# Shaping a nanobody against a Flavobacteriaceae lipoprotein

Our target was a lipoprotein from Flavobacteriaceae, or possibly one domain of it. The site was largely helical, with contributions from strands and loops, and it offered a hydrophobic patch alongside several acidic side chains.

The target's sequence was: MKLFIFIISLILNVNSCTDSNINEDAITVEYSAISRGSYKHISINKKEVTFQKNRNSKALIKPCSDKKWSTIYNILKTIDIPDIPNLKAPSDKRMYDAAAIAKLKITYQDSIYESQSFDHGNPPQEIAELVKEILSITENIE

We began with this 114-residue nanobody: QVQLQESGGGLVQAGGSLRLSCAASGSGFNFSRAGWYRQAPGKQREFVAISRPGSTEYAGSVKGRFTISRDNAKNTVYLQMNSLEPEDTAVYYCNVVDLVLDYWGQGTQVTVSA

This is the structural model for those sequences.
């Protein structure tokens, strides 16, 4: 008898749960860092993480855990994504020495939001938390 | 579907104040950008104020007189308008961005009489 009362409460909660117009399955986040001696390309969506260390090697593919995706998604929600192409690099060491050239790209459905180039390790402040999380996801991939 | 409900417009005499509010429907939204724009009759819509994490921007014509703020717990954006002038007469539109999705209010009329 008490169990049926809880079922009614769960039905009411389902009716209140859907406000977002965002299709999370349509989001892809990509980070690259390229120098004369190094290549790194990372792609993350809700289902998988793809990591490539060399232009000429196979990408390593791993499942993206729900926890890792939730972390990325919550950071994305704090960024003015349409403004990403306008962000200014804080430094320009990539123009004077062998510093790796980095870019961040976010794809949502058919729309692409790509940063200007910046020095690897020194992103524009607005995307710094996201870049840090992307790199931390790949720390255990060899 | 996100819907924006604007309020606080009306008629005020020059030198007066109004506070515009814009409430977004739903829950769990973190506005990555919130802003106010205005359109006077026969003119293009123009920027008034933008709030981003860690920064605010104002049009030169309103700087020092208008203040944008927000209450993230209420999903509400505000525009406090002080020292109003007849040139501030326009329809004021709320704009918010959630991830990449761009939402606009229906507009609220502000009329400043001499």
């Amino acid at each position: 008898m008490k169990l049926f009362i809880f079922i009614i409460s769960l039905i009411l909660n389902v009716n209140s749960c859907t406000d977002s117009n965002i299709n999370e399955d349509a989001i892809t986040v990509e980070y690259s860092a390229i120098s004369r001696g190094s290549y790194k390309h990372i792609s993350i969506n809700k289902k998988e993480v793809t990591f490539q260390k060399n232009r000429n090697s196979k990408a390593l593919i791993k499942p993206c855990s729900d926890k890792k995706w939730s972390t990325i998604y919550n950071i994305l929600k704090t960024i003015d994504i349409p403004d990403i192409p306008n962000l200014k690099a804080p430094s320009d060491k990539r123009m004077y020495d062998a510093a790796a050239i980095a870019k961040l790209k976010i794809t949502y459905q058919d729309s692409i939001y790509e940063s200007q180039s910046f020095d690897h390790g020194n992103p524009p402040q607005e995307i710094a938390e996201l870049v840090k999380e992307i790199l931390s996801i790949t720390e255990n991939i060899e | 579907q996100v819907q924006l409900q604007e309020s606080g417009g009306g008629l005020v005499q020059a030198g007066g104040s109004l506070r515009l509010s814009c409430a977004a429907s739903g829950s769990g939204f973190n506005f990555s950008r919130a802003g106010w724009y205005r359109q006077a009759p026969g003119k293009q819509r123009e920027f008034v104020a933008i709030s981003r994490p860690g920064s605010t921007e104002y049009a030169g014509s309103v700087k020092g007189r208008f203040t944008i703020s927000r209450d993230n717990a209420k999903n509400t954006v505000y525009l406090q308008m002080n020292s109003l002038e007849p040139e501030d007469t326009a329809v004021y539109y709320c704009n918010v961005v959630d991830l990449v999705l761009d939402y606009w209010g229906q507009g609220t009329q502000v009329t400043v009489s001499a």

Residues are numbered sequentially along each chain, without an antibody numbering scheme. Every structure and outcome here was computed, so treat each as a plausible prediction that no experiment has checked.

In the starting model, the binder's CDR3 loop laid V97, L99, V100 and L101 over the hydrophobic patch, which included target I22, L76, I81, P82, Y108 and Y113. Binder R33 in CDR1 and R52 in CDR2 formed salt bridges with target D80. Each step changed the best design so far, which we will call the baseline.

## The rim of the interface

We started with Y103V, at the end of CDR3, which seemed inconsequential for predicted binding. The tyrosine had only grazed target N21, and the smaller valine found no lasting contact. Binder L101 also lost its packing against N21, suggesting that this edge contributed little. We kept the starting design.

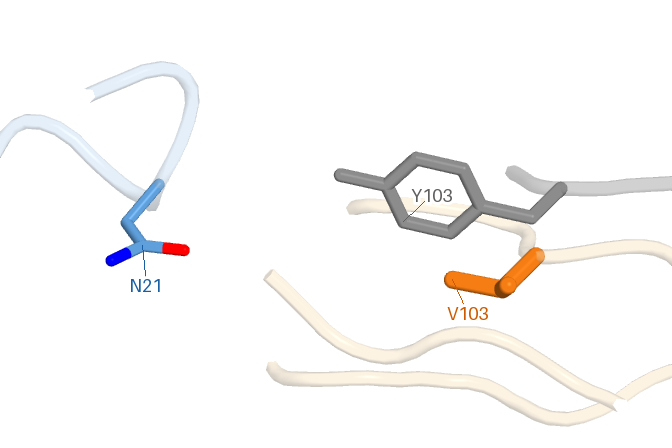
Y103V is shown beside target N21, with the old side chain gray, the new one orange and the target's residues blue. Dashes in these pictures mark polar contacts in a single prediction; the text counts only contacts that most of the models share.

Next came G28R with F29W in CDR1, and the computed change in binding was essentially nil. The glycine had brushed target K77, whereas the arginine rested against target C17. Neither aromatic residue at position 29 engaged the target steadily. A new contact alone was evidently not enough, and the baseline stayed.

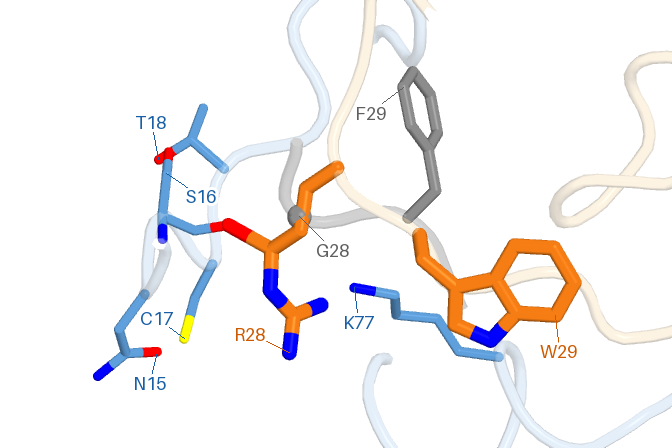
G28R and F29W are shown near target N15, S16, C17, T18 and K77, with the old binder laid onto the new pose.

## Target D80 and the hydrophobic patch

When we set the R33E variant against the baseline, its predicted binding was far inferior. Binder R33 had packed against target D80 and paired with its charge; with glutamate there, the complex could not be modelled with confidence. The likely reason was that attraction had become repulsion between carboxylates. We retained the arginine.

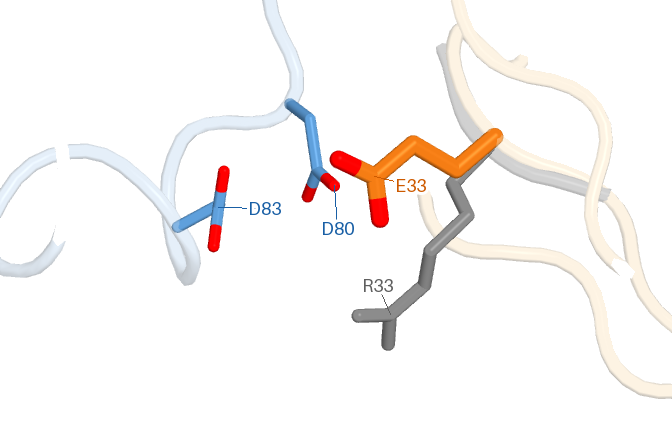
R33E is shown near target D80 and D83, with the variant laid onto the earlier design's pose.

Combining F29R in CDR1 with V100E in CDR3 appeared highly detrimental to modelled binding. No reliable pose emerged, and we dropped the pair. Binder F29 had lacked a steady partner, but V100 had nestled against target I81, Y108 and Y113. Burying a charge among those side chains would be costly, although this step did not separate the two changes.

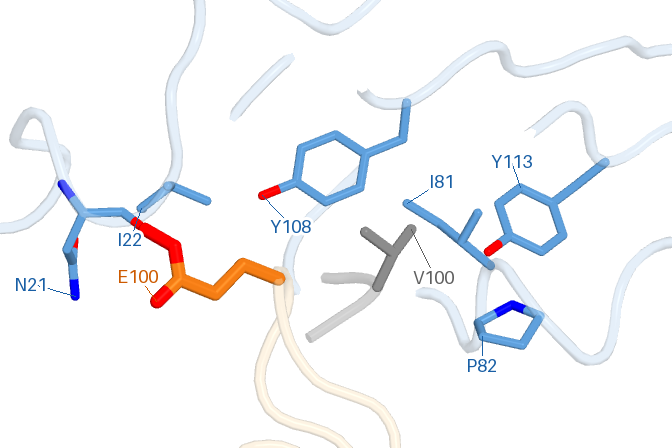
V100E is shown among target N21, I22, I81, P82, Y108 and Y113.

## CDR1 and CDR2 along target K77 to D80

In our screen, G28W with N30R was predicted to leave binding about the same. Both original CDR1 residues had lightly touched target K77. The tryptophan found no regular partner and the arginine only skimmed target T78, so the added bulk apparently built little interface. Neither change was kept.

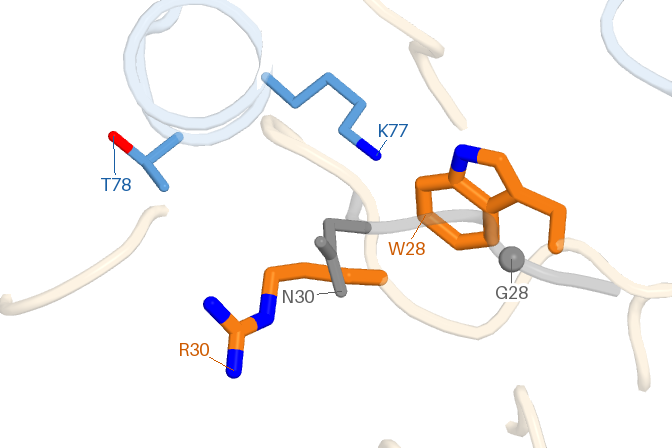
N30R and G28W are shown near target K77 and T78.

With S32P in CDR1 and P53R in CDR2, predicted affinity improved. The serine had packed against target I79 and hydrogen-bonded to its backbone; proline gave up that bond but lay along target T78, I79 and D80. At binder position 53, a glancing contact with T78 became a hydrogen bond, while binder Q1 lost its backbone hydrogen bond to target N21. Broader packing, the new bond or both could explain the gain. The pair entered the baseline together.

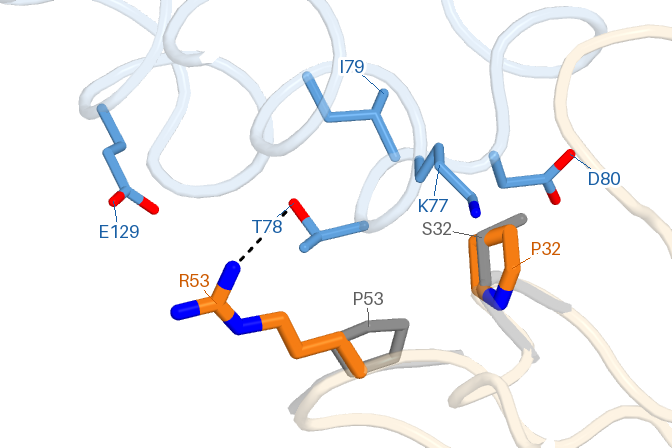
S32P and P53R are shown with target K77, T78, I79, D80 and E129, with the old binder laid onto the new pose.

R33E, placed in this new baseline, again seemed strongly unfavorable to predicted binding. The arginine had still been packed and salt-bridged against target D80, and its replacement again left no trustworthy pose. The extra arginine at binder position 53 apparently could not compensate, so R33 stayed.

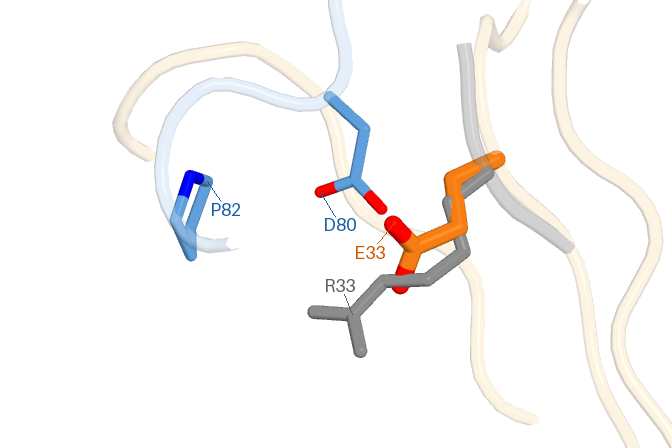
R33E is shown near target D80 and P82, with the variant laid onto the earlier design's pose.

## CDR2 and the flank of CDR1

For G54F in CDR2, the computed change in binding was an increase. Glycine, with no side chain, had made no steady contact, whereas the phenylalanine reached target Q125 and E126 on a helix. Polar residues like these have methylene groups against which a ring can rest. That packing probably outweighed the loss of contact between binder L101 and target N21, and we carried F54 forward.

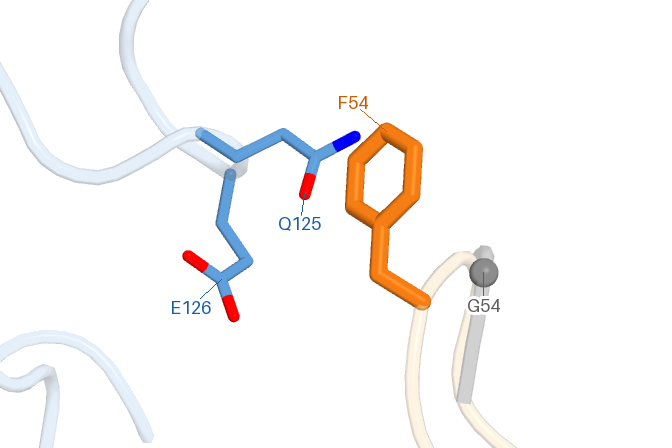
G54F is shown beside target Q125 and E126.

Compared with that baseline, the variant carrying F29V and R52P was far inferior in predicted binding. Binder R52 had by now been packing against target D80 and D83 and forming salt bridges with both, and proline preserved none of this. Position 29 had no stable contact before or after. The lost arginine was therefore the likelier cause, though it was not tested alone. We discarded both changes.

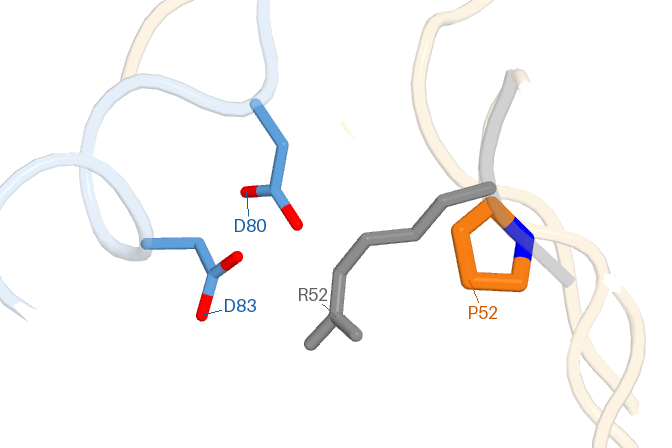
R52P is shown beside target D80 and D83.

On its own, F29I appeared inconsequential for modelled binding. Neither side chain at this CDR1 position held on to the target, and binder Q1 lost its packing against target S20 at no evident cost. The baseline kept its phenylalanine.

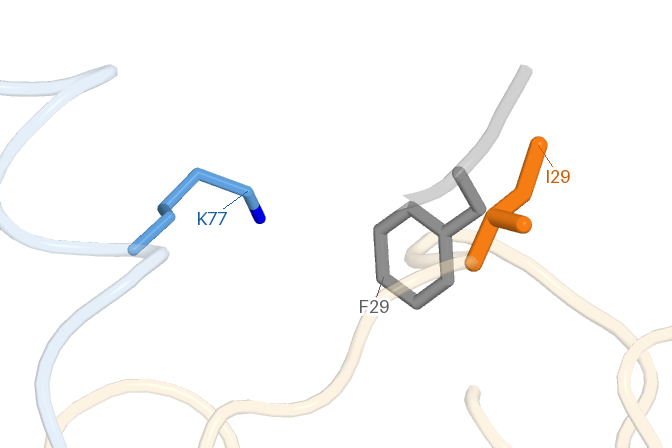
F29I is shown near target K77.

G28D together with F29I was predicted to leave binding essentially unchanged. This time the isoleucine did pack against target K77, while position 28 had no steady partner as glycine or aspartate. Binder Q1 again came away from target S20. This flank of CDR1 seemed tolerant of very different chemistry, and we did not adopt the pair.

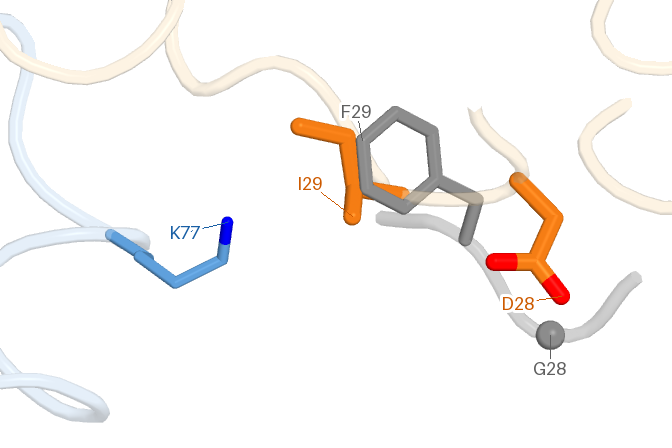
F29I and G28D are shown near target K77.

With F54N, predicted affinity was compromised. The small polar amide did not reproduce the ring's packing against target Q125 and E126. Binder R52 also lost its packing against target D80, as did binder Q1 against target S20, so the effect may have spread beyond the changed residue. We kept F54.

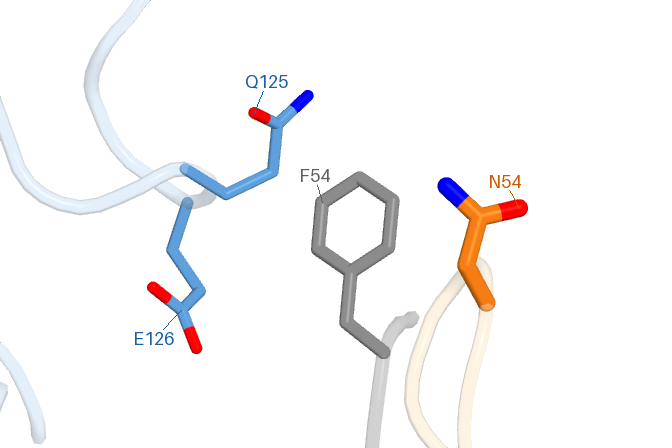
F54N is shown beside target Q125 and E126.

## Across CDR2 and CDR3

Placing R52K and Y103E in the baseline seemed very unfavorable to predicted binding. The lysine kept a salt bridge to target D83 but lost the one to D80, along with the packing against both. The glutamate lost a hydrogen bond that Y103 had been making to the backbone of target S20.

The pose also shifted. Binder L99 traded target Y73 and L76 for Y108 and Y113, binder V100 picked up target I22, and binder Q1 left target S20. Arginine's broad guanidinium group may have spanned the aspartates in a way that lysine could not, but Y103E may have contributed too. Neither change went forward.

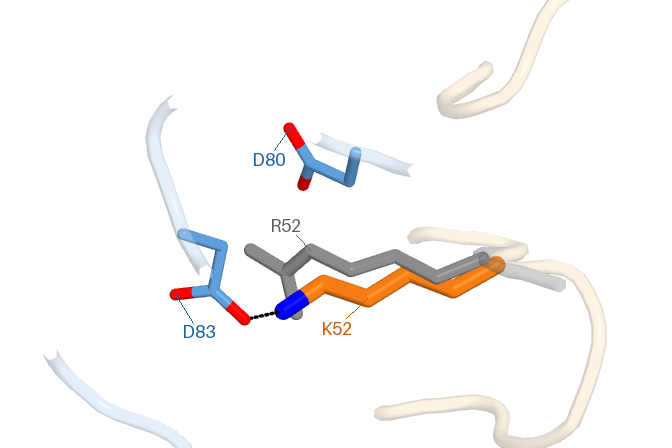
R52K is shown near target D80 and D83, with the old binder laid onto the new pose.

For F54R, the computed change in binding was a decrease. The arginine still lay against target Q125 but lost the ring's contact with E126, and it formed no salt bridge with that glutamate despite their opposite charges. The surface seemed to suit a flat ring better than a flexible charged chain, so F54 remained.

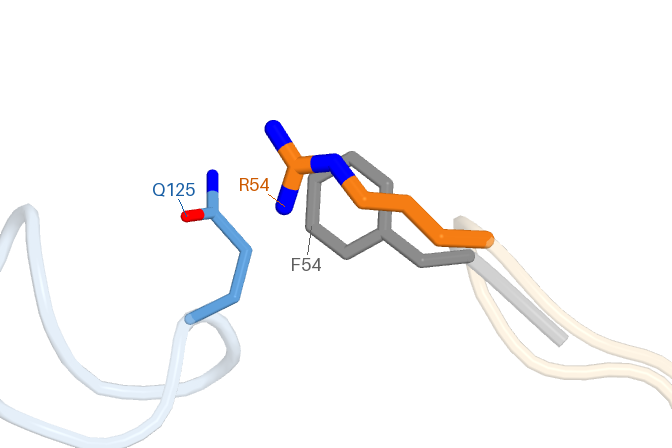
F54R is shown beside target Q125, with the old binder laid onto the new pose.

Set against the baseline, the T56I variant was practically indistinguishable in predicted binding. This CDR2 position made no persistent contact with either side chain, which probably explained the tolerance. Binder V97 gained packing against target D80 without evident benefit, and we kept the threonine.

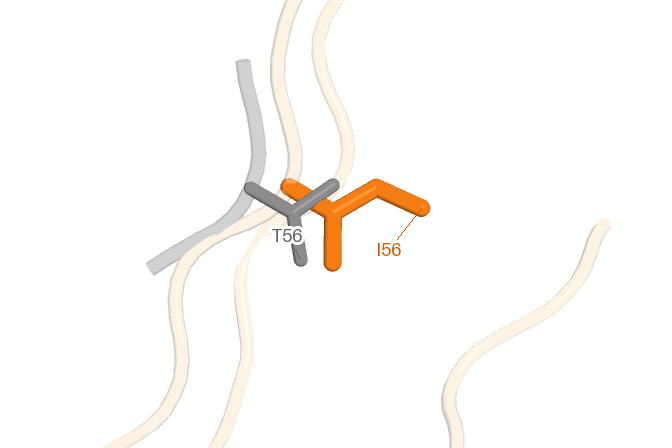
T56I is shown with no target residue close enough to be drawn.

G28D in CDR1 with L99I in CDR3 appeared beneficial to modelled binding. Position 28 still had no steady partner, and the isoleucine met the same target residues as the leucine: I22, Y73, L76, K77 and I81. The contacts therefore did not explain the gain. The earlier neutral result for G28D with F29I hinted that isoleucine's different branching mattered, but L99I was never tried alone. Both changes joined the baseline.

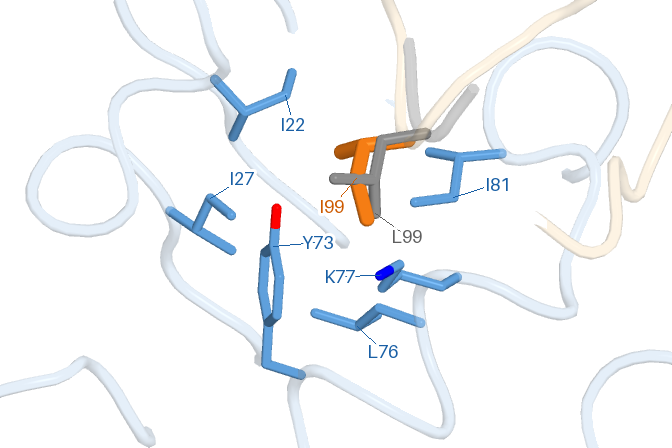
L99I is shown among target I22, I27, Y73, L76, K77 and I81.

## Around the target's acidic residues

With F54D, predicted affinity was reduced. Packing against target Q125 and E126 disappeared, and the aspartate established nothing in its place. Repulsion from E126 may have played a part, but neutral asparagine and positive arginine had also fallen short, making loss of the ring the simpler explanation. The baseline stood.

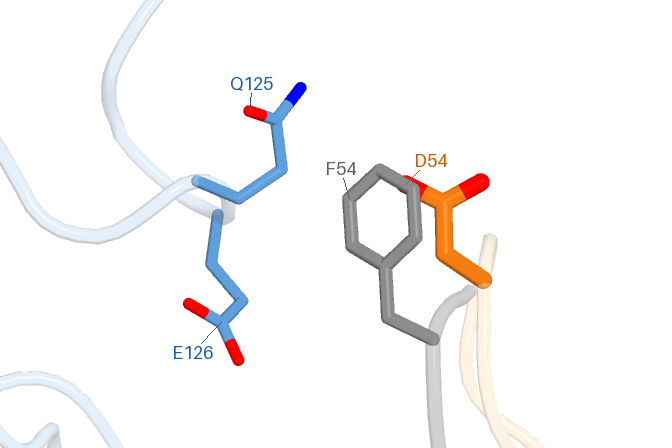
F54D is shown beside target Q125 and E126.

For R33H in CDR1 with V97F in CDR3, expected affinity was severely compromised. Binder R33 had been salt-bridged to target D80 and V97 had rested on target P82, but the variant could not be placed with confidence. Histidine is shorter than arginine and mostly uncharged, while phenylalanine may have crowded the valine's space. Either could have been responsible, and we kept neither.

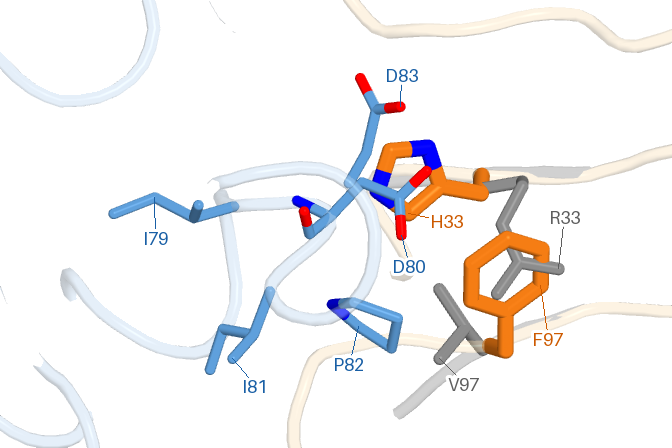
R33H and V97F are shown near target I79, D80, I81, P82 and D83, with the variant laid onto the earlier design's pose.

## The interface as a whole

The best design carried G28D, S32P, P53R, G54F and L99I. It was predicted to bind far better than the starting nanobody, and its interface was modelled with confidence.

Its sequence was: QVQLQESGGGLVQAGGSLRLSCAASGSDFNFPRAGWYRQAPGKQREFVAISRRFSTEYAGSVKGRFTISRDNAKNTVYLQMNSLEPEDTAVYYCNVVDIVLDYWGQGTQVTVSA

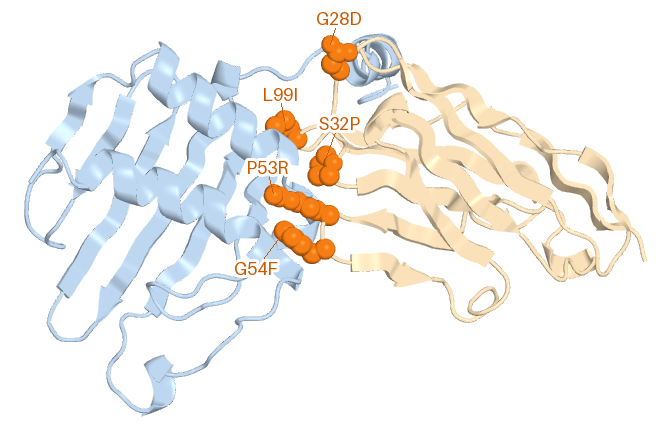
The whole final complex is shown with the target pale blue, the binder pale orange and the side chains that differ from the start as orange spheres.

So what did this target want from a binder? The predictions favored arginines at binder positions 33 and 52, the first facing target D80 and the second spanning D80 and D83. They also favored aliphatic side chains in CDR3, with V97 on target P82, I99 reaching from I22 to the helix around L76, V100 against I81, Y108 and Y113, and L101 on I22.

Around that core, phenylalanine at binder position 54 suited target Q125 and E126 better than any alternative tried. Binder P32 and R53 were favored as a pair: in the final model, the proline lay along target K77 to D80 and the arginine formed a salt bridge with target E129.

The predictions argued most directly against reversing the charge at binder position 33 or exchanging the ring at 54 for a polar or charged side chain. Paired changes also cautioned against replacing R52, putting a charge at 100 or adding bulk at 97. Positions 28, 29, 30 and 56 showed no clear preference of their own. Overall, the models favored arginines at the acidic residues, compact hydrophobic side chains on the patch, and an aromatic ring extending CDR2 onto the neighboring helix.